Researcher: The target is a MarR family DNA-binding transcriptional regulator from an unclassified Rhodanobacter, possibly just one domain of it.

Target sequence: MSLRDVFSDLVRLETDMWNAIDARLRKEAGVPLGTFSVLLIIDAVTDCYVKDIAEKLPMTVGGASQAVDRIMAKGLCSRKAEATDRRVSIVELTALGKKTIAMGGPVFDDELQRWLGNTDSKRITEFGKTLAKLRASAGGRDPG

Starting design, a 63-residue minibinder: EVERLFEEYQASRFSMRLFIEWLEDAGLPEEAPEFRRLFDRYYVDGDPEALDEMERVIQRVLA

Predicted starting complex, target first:
């Protein structure tokens, strides 16, 4: 198996998983996976800034800000602007946003189980560790 | 406007997925499925011409 084959398999696996999760979330929770992924970050990060969203996905800060605006227009989150810098805002879920996560979370987890739960749990754990090591090597000059 | 968003969002696969969701929300239902097919051709199949086709779709929307 070549390194090119490994890369191709990673791309195809991620794409197939993304599409399957996206389809189920749309059907069963009423939101697409891209939007849902942003909601998960807002839910997980205390005092969530737009820059936190941009770092985790990743995407540009400008793109993340525009995504937040669209999610706000759907009533799923809100912004609280900093008094000293209007380009800095704290993003939080609305009640509808929290309800959406409550509906979509089990769907998301169930689909992950279908894709990853058929493999021996020891193998999946080692795979996850290998991915984490590879990402740490590529992503930082200051390993933590 | 749409062109600037497309250029900004093509920085990553995730941001392009959000761009497609934006097309769906903006009431461009014919363009969104076309973009999803082109996304797959570019990022999954490795077809470099798919990116040029995505740009042409954007130009049609702007016209």
């Amino acid at each position: 198996m070549s390194l090119r084959d490994v890369f191709s398999d990673l791309v195809r696996l991620e794409t197939d998983m993304w599409n399957a999760i996206d389809a189920r979330l749309r059907k069963e929770a009423g939101v697409p996976l891209g939007t849902f992924s942003v909601l998960l970050i807002i839910d997980a990060v205390t005092d969530c800034y737009v820059k936190d969203i941009a770092e985790k996905l990743p995407m540009t800060v400008g793109g993340a800000s525009q995504a937040v605006d669209r999610i706000m227009a759907k009533g799923l989150c809100s912004r609280k602007a900093e008094a000293t810098d209007r380009r800095v805002s704290i993003v939080e879920l609305t009640a509808l946003g929290k309800k959406t996560i409550a509906m979509g979370g089990p769907v998301f987890d169930d689909e992950l189980q279908r894709w990853l739960g058929n493999t021996d749990s020891k193998r999946i754990t080692e795979f996850g560790k290998t991915l984490a090591k590879l990402r740490a090597s590529a992503g930082g000059r200051d390993p933590g | 406007e749409v062109e600037r968003l497309f250029e900004e969002y093509q920085a990553s696969r995730f941001s392009m997925r959000l761009f497609i969701e934006w097309l769906e929300d903006a009431g461009l239902p014919e363009e969104a499925p076309e973009f999803r097919r082109l996304f797959d051709r570019y990022y999954v199949d490795g077809d470099p011409e798919a990116l040029d086709e995505m740009e042409r779709v954007i130009q049609r929307v702007l016209a």

How does the design sit?

Modeller: All the structures and binding outcomes here come from computation, and none is measured. The binder's second helix provides most of the interface. Its F14 nestles among target W18, G34, S37 and L57, R13 and R17 form salt bridges with target E14, and E21 hydrogen-bonds to the backbone of target G34 and T35. The first helix lies near target G63, and V44 on the third rests against target R12 and T15.

Researcher: Each candidate is compared with the parent, the best design so far. What does Y9->N + R17->L do?

Modeller: It is predicted to weaken binding. N9 lacks the tyrosine's hydrogen bonds to target G63 and R70, while L17 still touches target W18 but cannot pair with target E14. Binder E8 also loses its hold around target T60. Either change could be responsible.

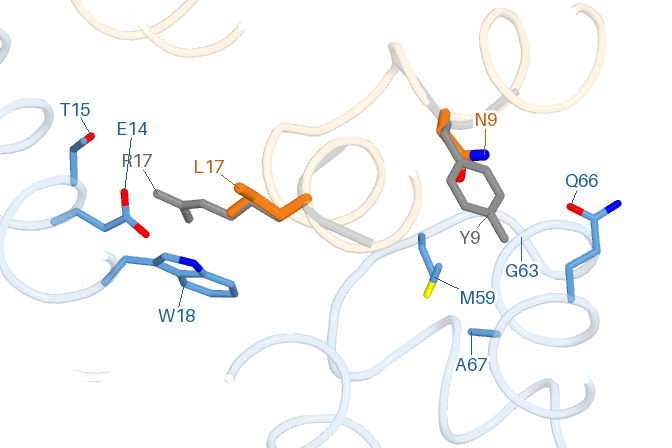
Y9->N + R17->L near target E14, W18, M59 and G63, with old side chains gray, new ones orange and target residues blue. Throughout, dashed lines are the polar contacts of just the one model drawn; the description keeps to bonds found in a majority of the models.

Researcher: And S15->K + E24->Y + V44->Y?

Modeller: This candidate is predicted to impair binding. K15 lies against target M59 as serine does, and Y44 extends to target D16. Y24, however, gives up the salt bridge to target R26 for no lasting contact, which may be part of the cost.

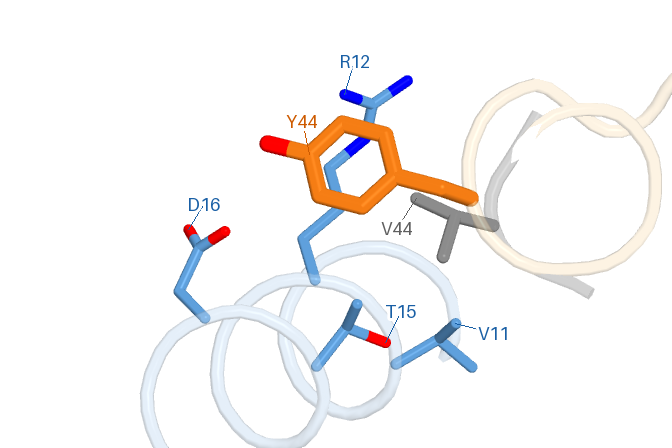
V44->Y beside target V11, R12, T15 and D16.

Researcher: What about S15->Q + W22->Y + D40->E?

Modeller: Together they are predicted to strengthen binding, and all are carried forward. Q15 keeps the contact with target M59 and adds hydrogen bonds to target T60, while E40 gains one to target N19. Y22 takes over the tryptophan's place against target R70. Longer polar side chains plausibly reach partners that shorter ones miss, though no change is tested alone.

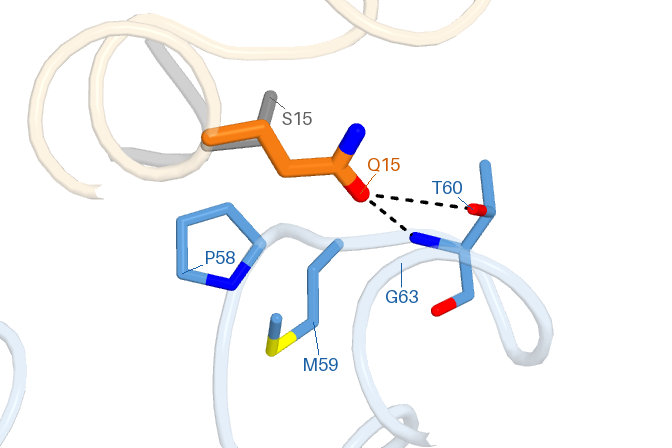
S15->Q beside target P58, M59, T60 and G63.

Researcher: Does Y9->F matter?

Modeller: It is predicted to leave binding about the same, so the parent stays. In this parent, Y9 no longer has a steady target contact, and F9 makes none either, so the hydroxyl seems dispensable.

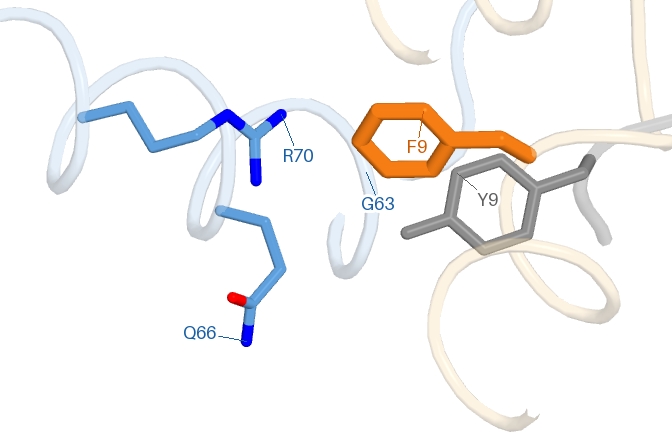
Y9->F with target G63, Q66 and R70.

Researcher: How does S12->R + L18->V + E21->R fare?

Modeller: It is predicted to destabilize the complex severely, leaving no reliable placement for the binder. In the parent, S12 hydrogen-bonds to the backbone of target P58, L18 touches target G34, and E21 accepts hydrogen bonds at target G34 and T35. Arginine cannot serve as that acceptor, but this explanation is only an inference.

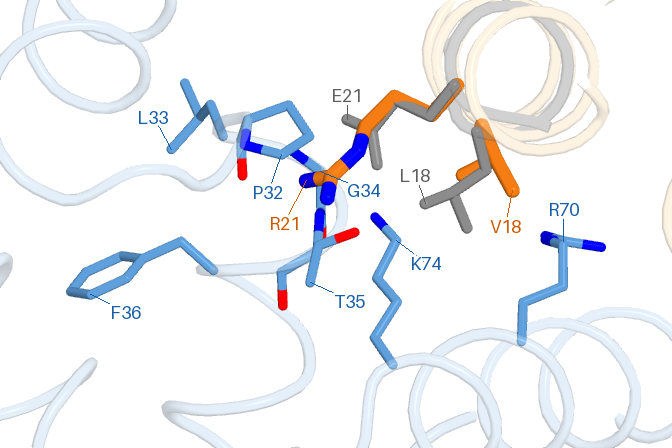
L18->V + E21->R, overlaid on the parent's pose, near target G34, T35 and R70.

Researcher: And R17->G + E21->Y?

Modeller: These are predicted to weaken binding greatly, again with no trustworthy pose. Glycine removes the side chain that meets target E14 and W18, and it tends to loosen helices. Tyrosine is probably a poor substitute for the carboxylate at target G34 and T35.

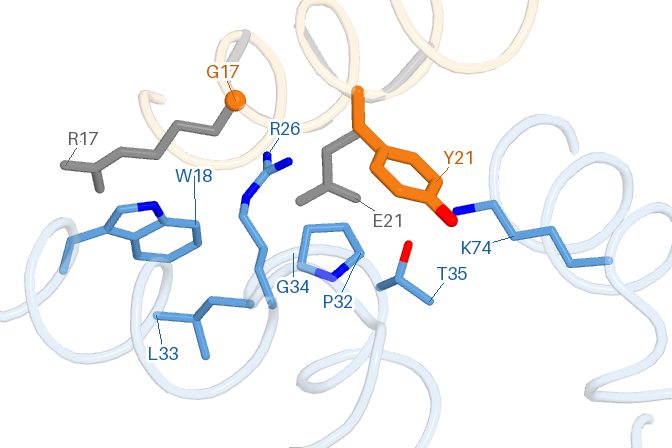
R17->G + E21->Y, overlaid on the parent's pose, near target W18, G34 and T35.

Researcher: What happens with P33->A?

Modeller: The change is predicted to improve binding and joins the parent. Neither residue, in the binder's third helix, makes steady contact with the target. Elsewhere, L18 gains packing on target M59, E40 on target T15 and V44 on target V11. Alanine may let the helix settle differently, but direct contacts don't explain the gain.

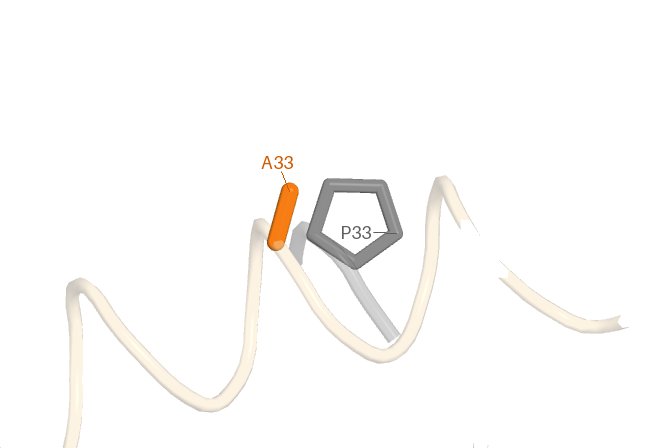
P33->A, with no target residue close enough to be drawn.

Researcher: What about Q15->L + L18->I?

Modeller: That pair is predicted to impair binding sharply. L15 still meets target M59, but its nonpolar side chain cannot hydrogen-bond to target T60. I18 retains target G34 and loses target M59, perhaps because it branches closer to the backbone. Both losses fall on the same target loop.

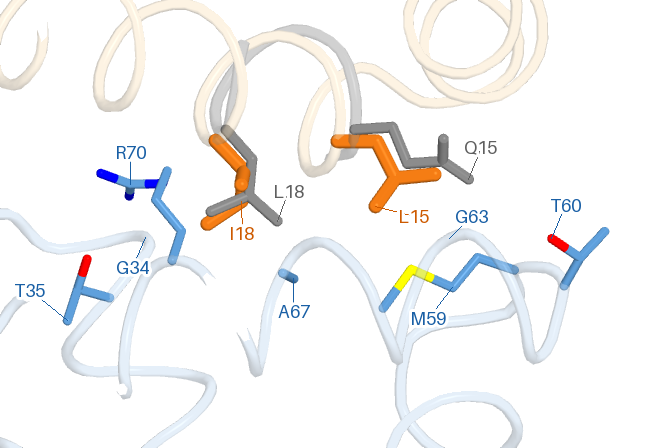
Q15->L + L18->I near target G34, M59 and T60.

Researcher: And S12->M + R17->L + Y43->I?

Modeller: The candidate is predicted to destabilize the complex strongly. M12 loses the hydrogen bond to target P58, and L17 trades target E14 and W18 for target L33. I43 only grazes the target, much like the tyrosine. The binder shifts, drawing F14 away from target G34, V38 and M59, so the lost polar contacts may help hold it in register.

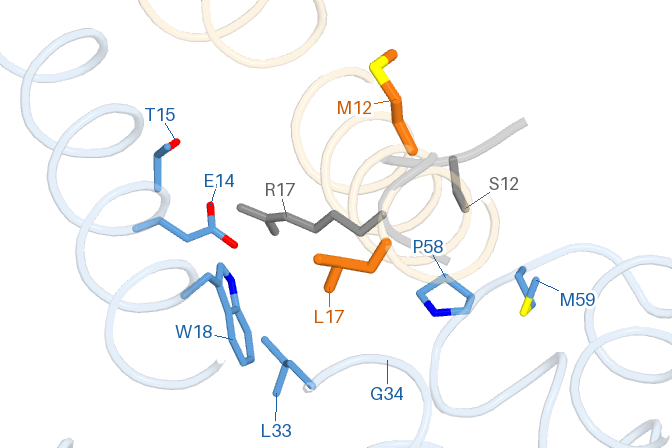
S12->M + R17->L near target E14, W18, L33 and P58.

Researcher: How about E8->H + E21->L + Y22->Q?

Modeller: This is predicted to weaken binding by a wide margin. H8 gains a hydrogen bond to target T60, and Q22 stays against target R70. L21 still touches target P32 and G34 but forms no hydrogen bonds to target G34 or T35. That loss is the likeliest cause, and it apparently outweighs any relief from removing a negative charge near target D22.

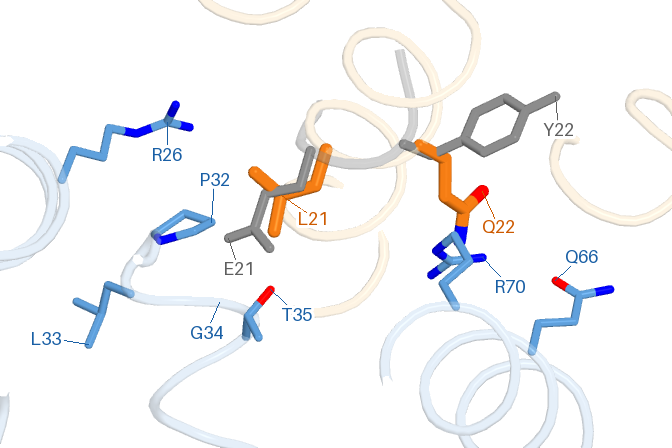
E21->L + Y22->Q near target P32, G34, T35 and R70.

Researcher: What does R13->W + F14->M + Y22->A do?

Modeller: It is predicted to impair binding. W13 drops the arginine's links to target E14 and T15, while A22 remains against target R70. M14 keeps target W18 and L57 but loses target G34, S37, V38 and M59, suggesting that a broad ring fills this pocket better than a slender chain.

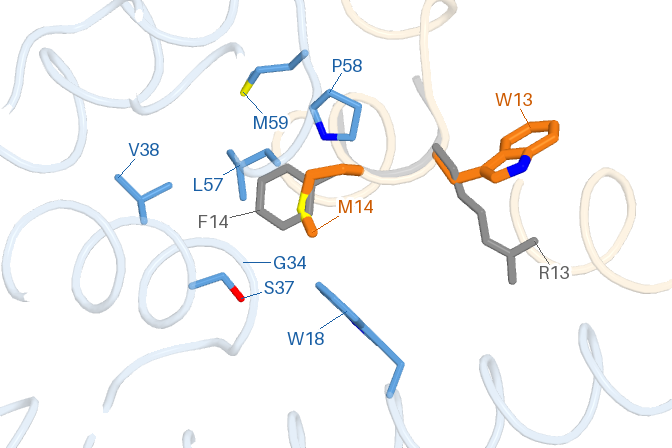
R13->W + F14->M near target W18, S37, V38, L57 and M59.

Researcher: And V44->Q alone?

Modeller: It is predicted to weaken binding. Glutamine stays against target R12 and T15 but loses target V11, a nonpolar partner that probably suits valine better. Binder L18 and E40 also lose some packing.

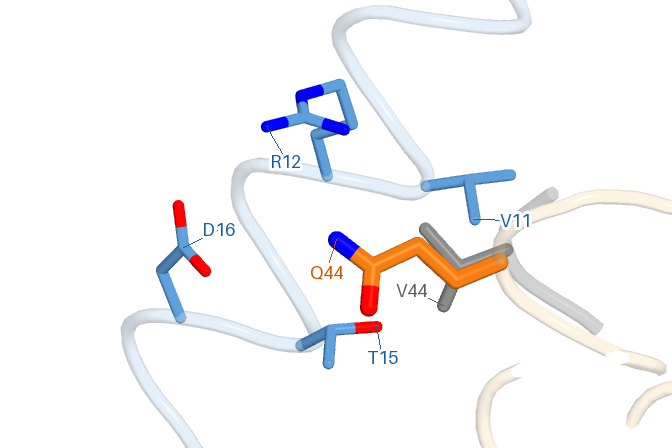
V44->Q beside target V11, R12 and T15.

Researcher: What about L5->V + R13->L?

Modeller: The pair is predicted to stabilize the complex, making this the new parent. Position 5 only brushes target Q66 either way. L13 gives up the arginine's bonds to target E14 and T15, but binder Y43 now packs against target V11 and hydrogen-bonds to target E14. That exchange may explain why the salt bridge can be spared.

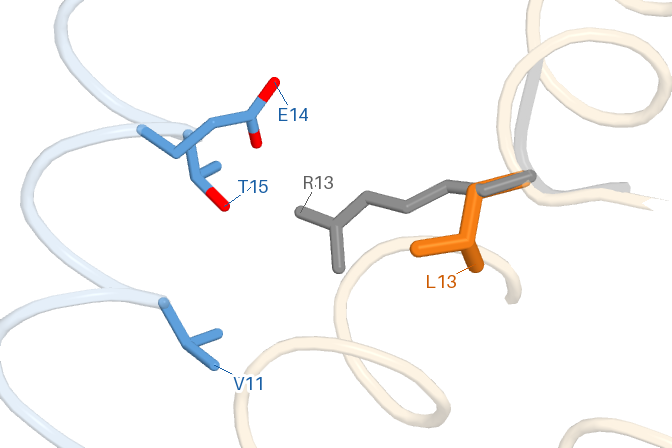
R13->L near target V11, E14 and T15.

Researcher: What does V44->Q do in this parent?

Modeller: Here it is predicted to leave binding essentially unchanged, and it is not kept. Q44 again loses target V11 while retaining target T15. Binder Y43 now also covers target V11, which may make valine less important.

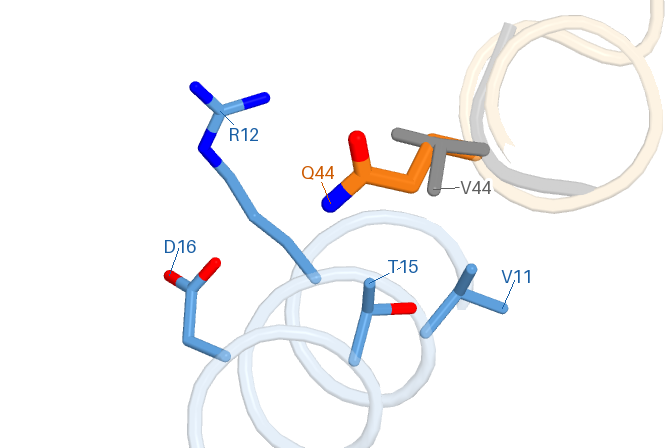
V44->Q with target V11, R12, T15 and D16.

Researcher: And Y9->V + L18->M + R36->K?

Modeller: These are predicted to improve binding and are carried forward. Position 9 stays without steady contact, and M18 meets target G34 and M59 as leucine does. K36 sheds both a salt bridge to target D22 and an unfavorable closeness to target R26. The contacts offer no clear reason for the gain.

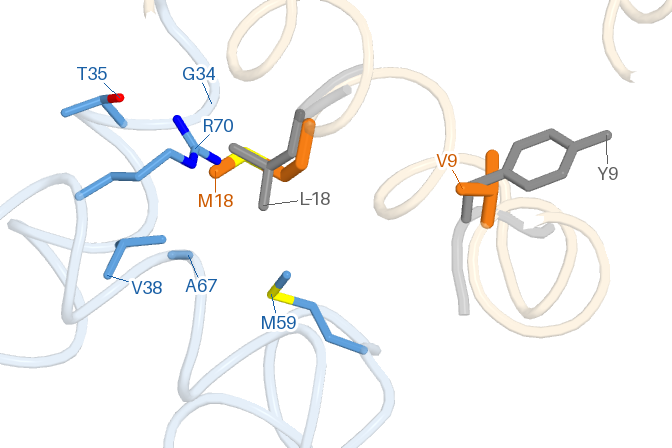
Y9->V + L18->M near target G34, M59 and R70.

Researcher: How does E8->T + Q15->W + R17->V fare?

Modeller: It is predicted to impair binding heavily. T8 loses the glutamate's hydrogen bonds to target T60 and G63. W15 merely skims target P58, abandoning target M59 and T60, and V17 keeps target W18 without the salt bridge to target E14. The polar losses probably add up.

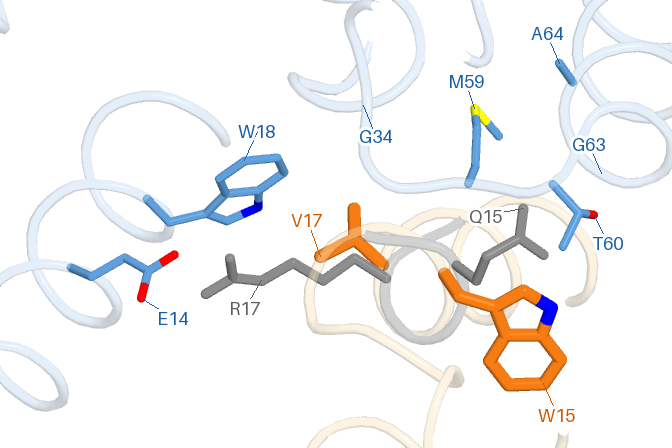
Q15->W + R17->V near target E14, W18, M59 and T60.

Researcher: What about Y22->W + V44->L?

Modeller: They are predicted to make little difference to binding, so the parent stands. Either ring lies against target R70. L44 keeps target V11 and T15 and adds target R12, while binder E40 loses its packing on target T15. Extra bulk brings no evident benefit.

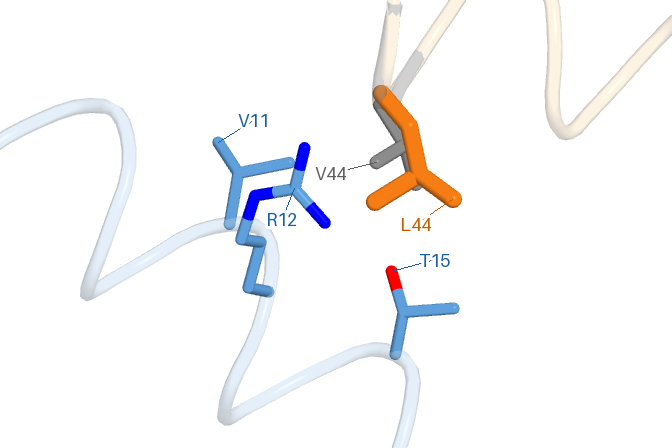
V44->L beside target V11, R12 and T15.

Researcher: Which design comes out best overall?

Modeller: The one carrying L5->V + Y9->V + R13->L + S15->Q + L18->M + W22->Y + P33->A + R36->K + D40->E. It is predicted to bind far better than the start, with a confidently modelled interface.

Final sequence: EVERVFEEVQASLFQMRMFIEYLEDAGLPEEAAEFKRLFERYYVDGDPEALDEMERVIQRVLA

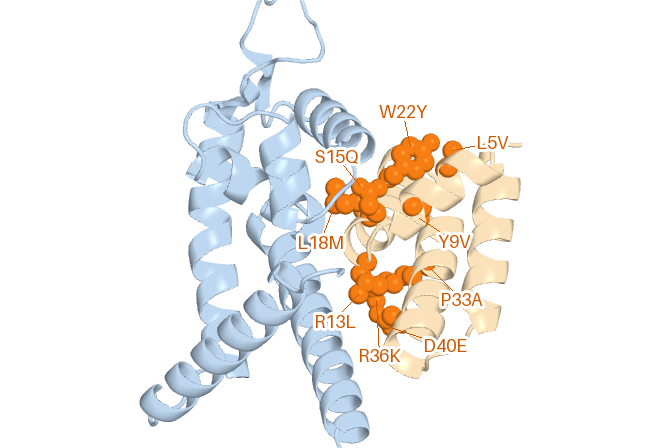
The whole final complex, with the target pale blue, the binder pale orange and side chains that differ from the start as orange spheres.

Researcher: So what does this target want from a binder?

Modeller: The predictions favor a nonpolar center on the second helix, with F14 in the pocket by target W18 and L57, and methionine or leucine at 18 against target G34 and M59. Around it they favor well-placed polar groups: E21 at target G34 and T35, R17 at target E14, S12 at target P58, and Q15 and E8 at target T60. At the edges, the best design has an aromatic 22 against target R70, and acidic E24 and D25 facing target R26, R70 and K74.

On the third helix, the predictions favor alanine over proline at 33, along with E40 reaching target N19, Y43 at target V11 and E14, and valine or leucine at 44. Position 9 is tolerant once out of contact, and 13 need not be charged. They disfavor slimming F14 or replacing the polar groups at 12, 15, 17 and 21 with nonpolar ones, although that evidence comes from combined changes and cannot assign the cost to any one position.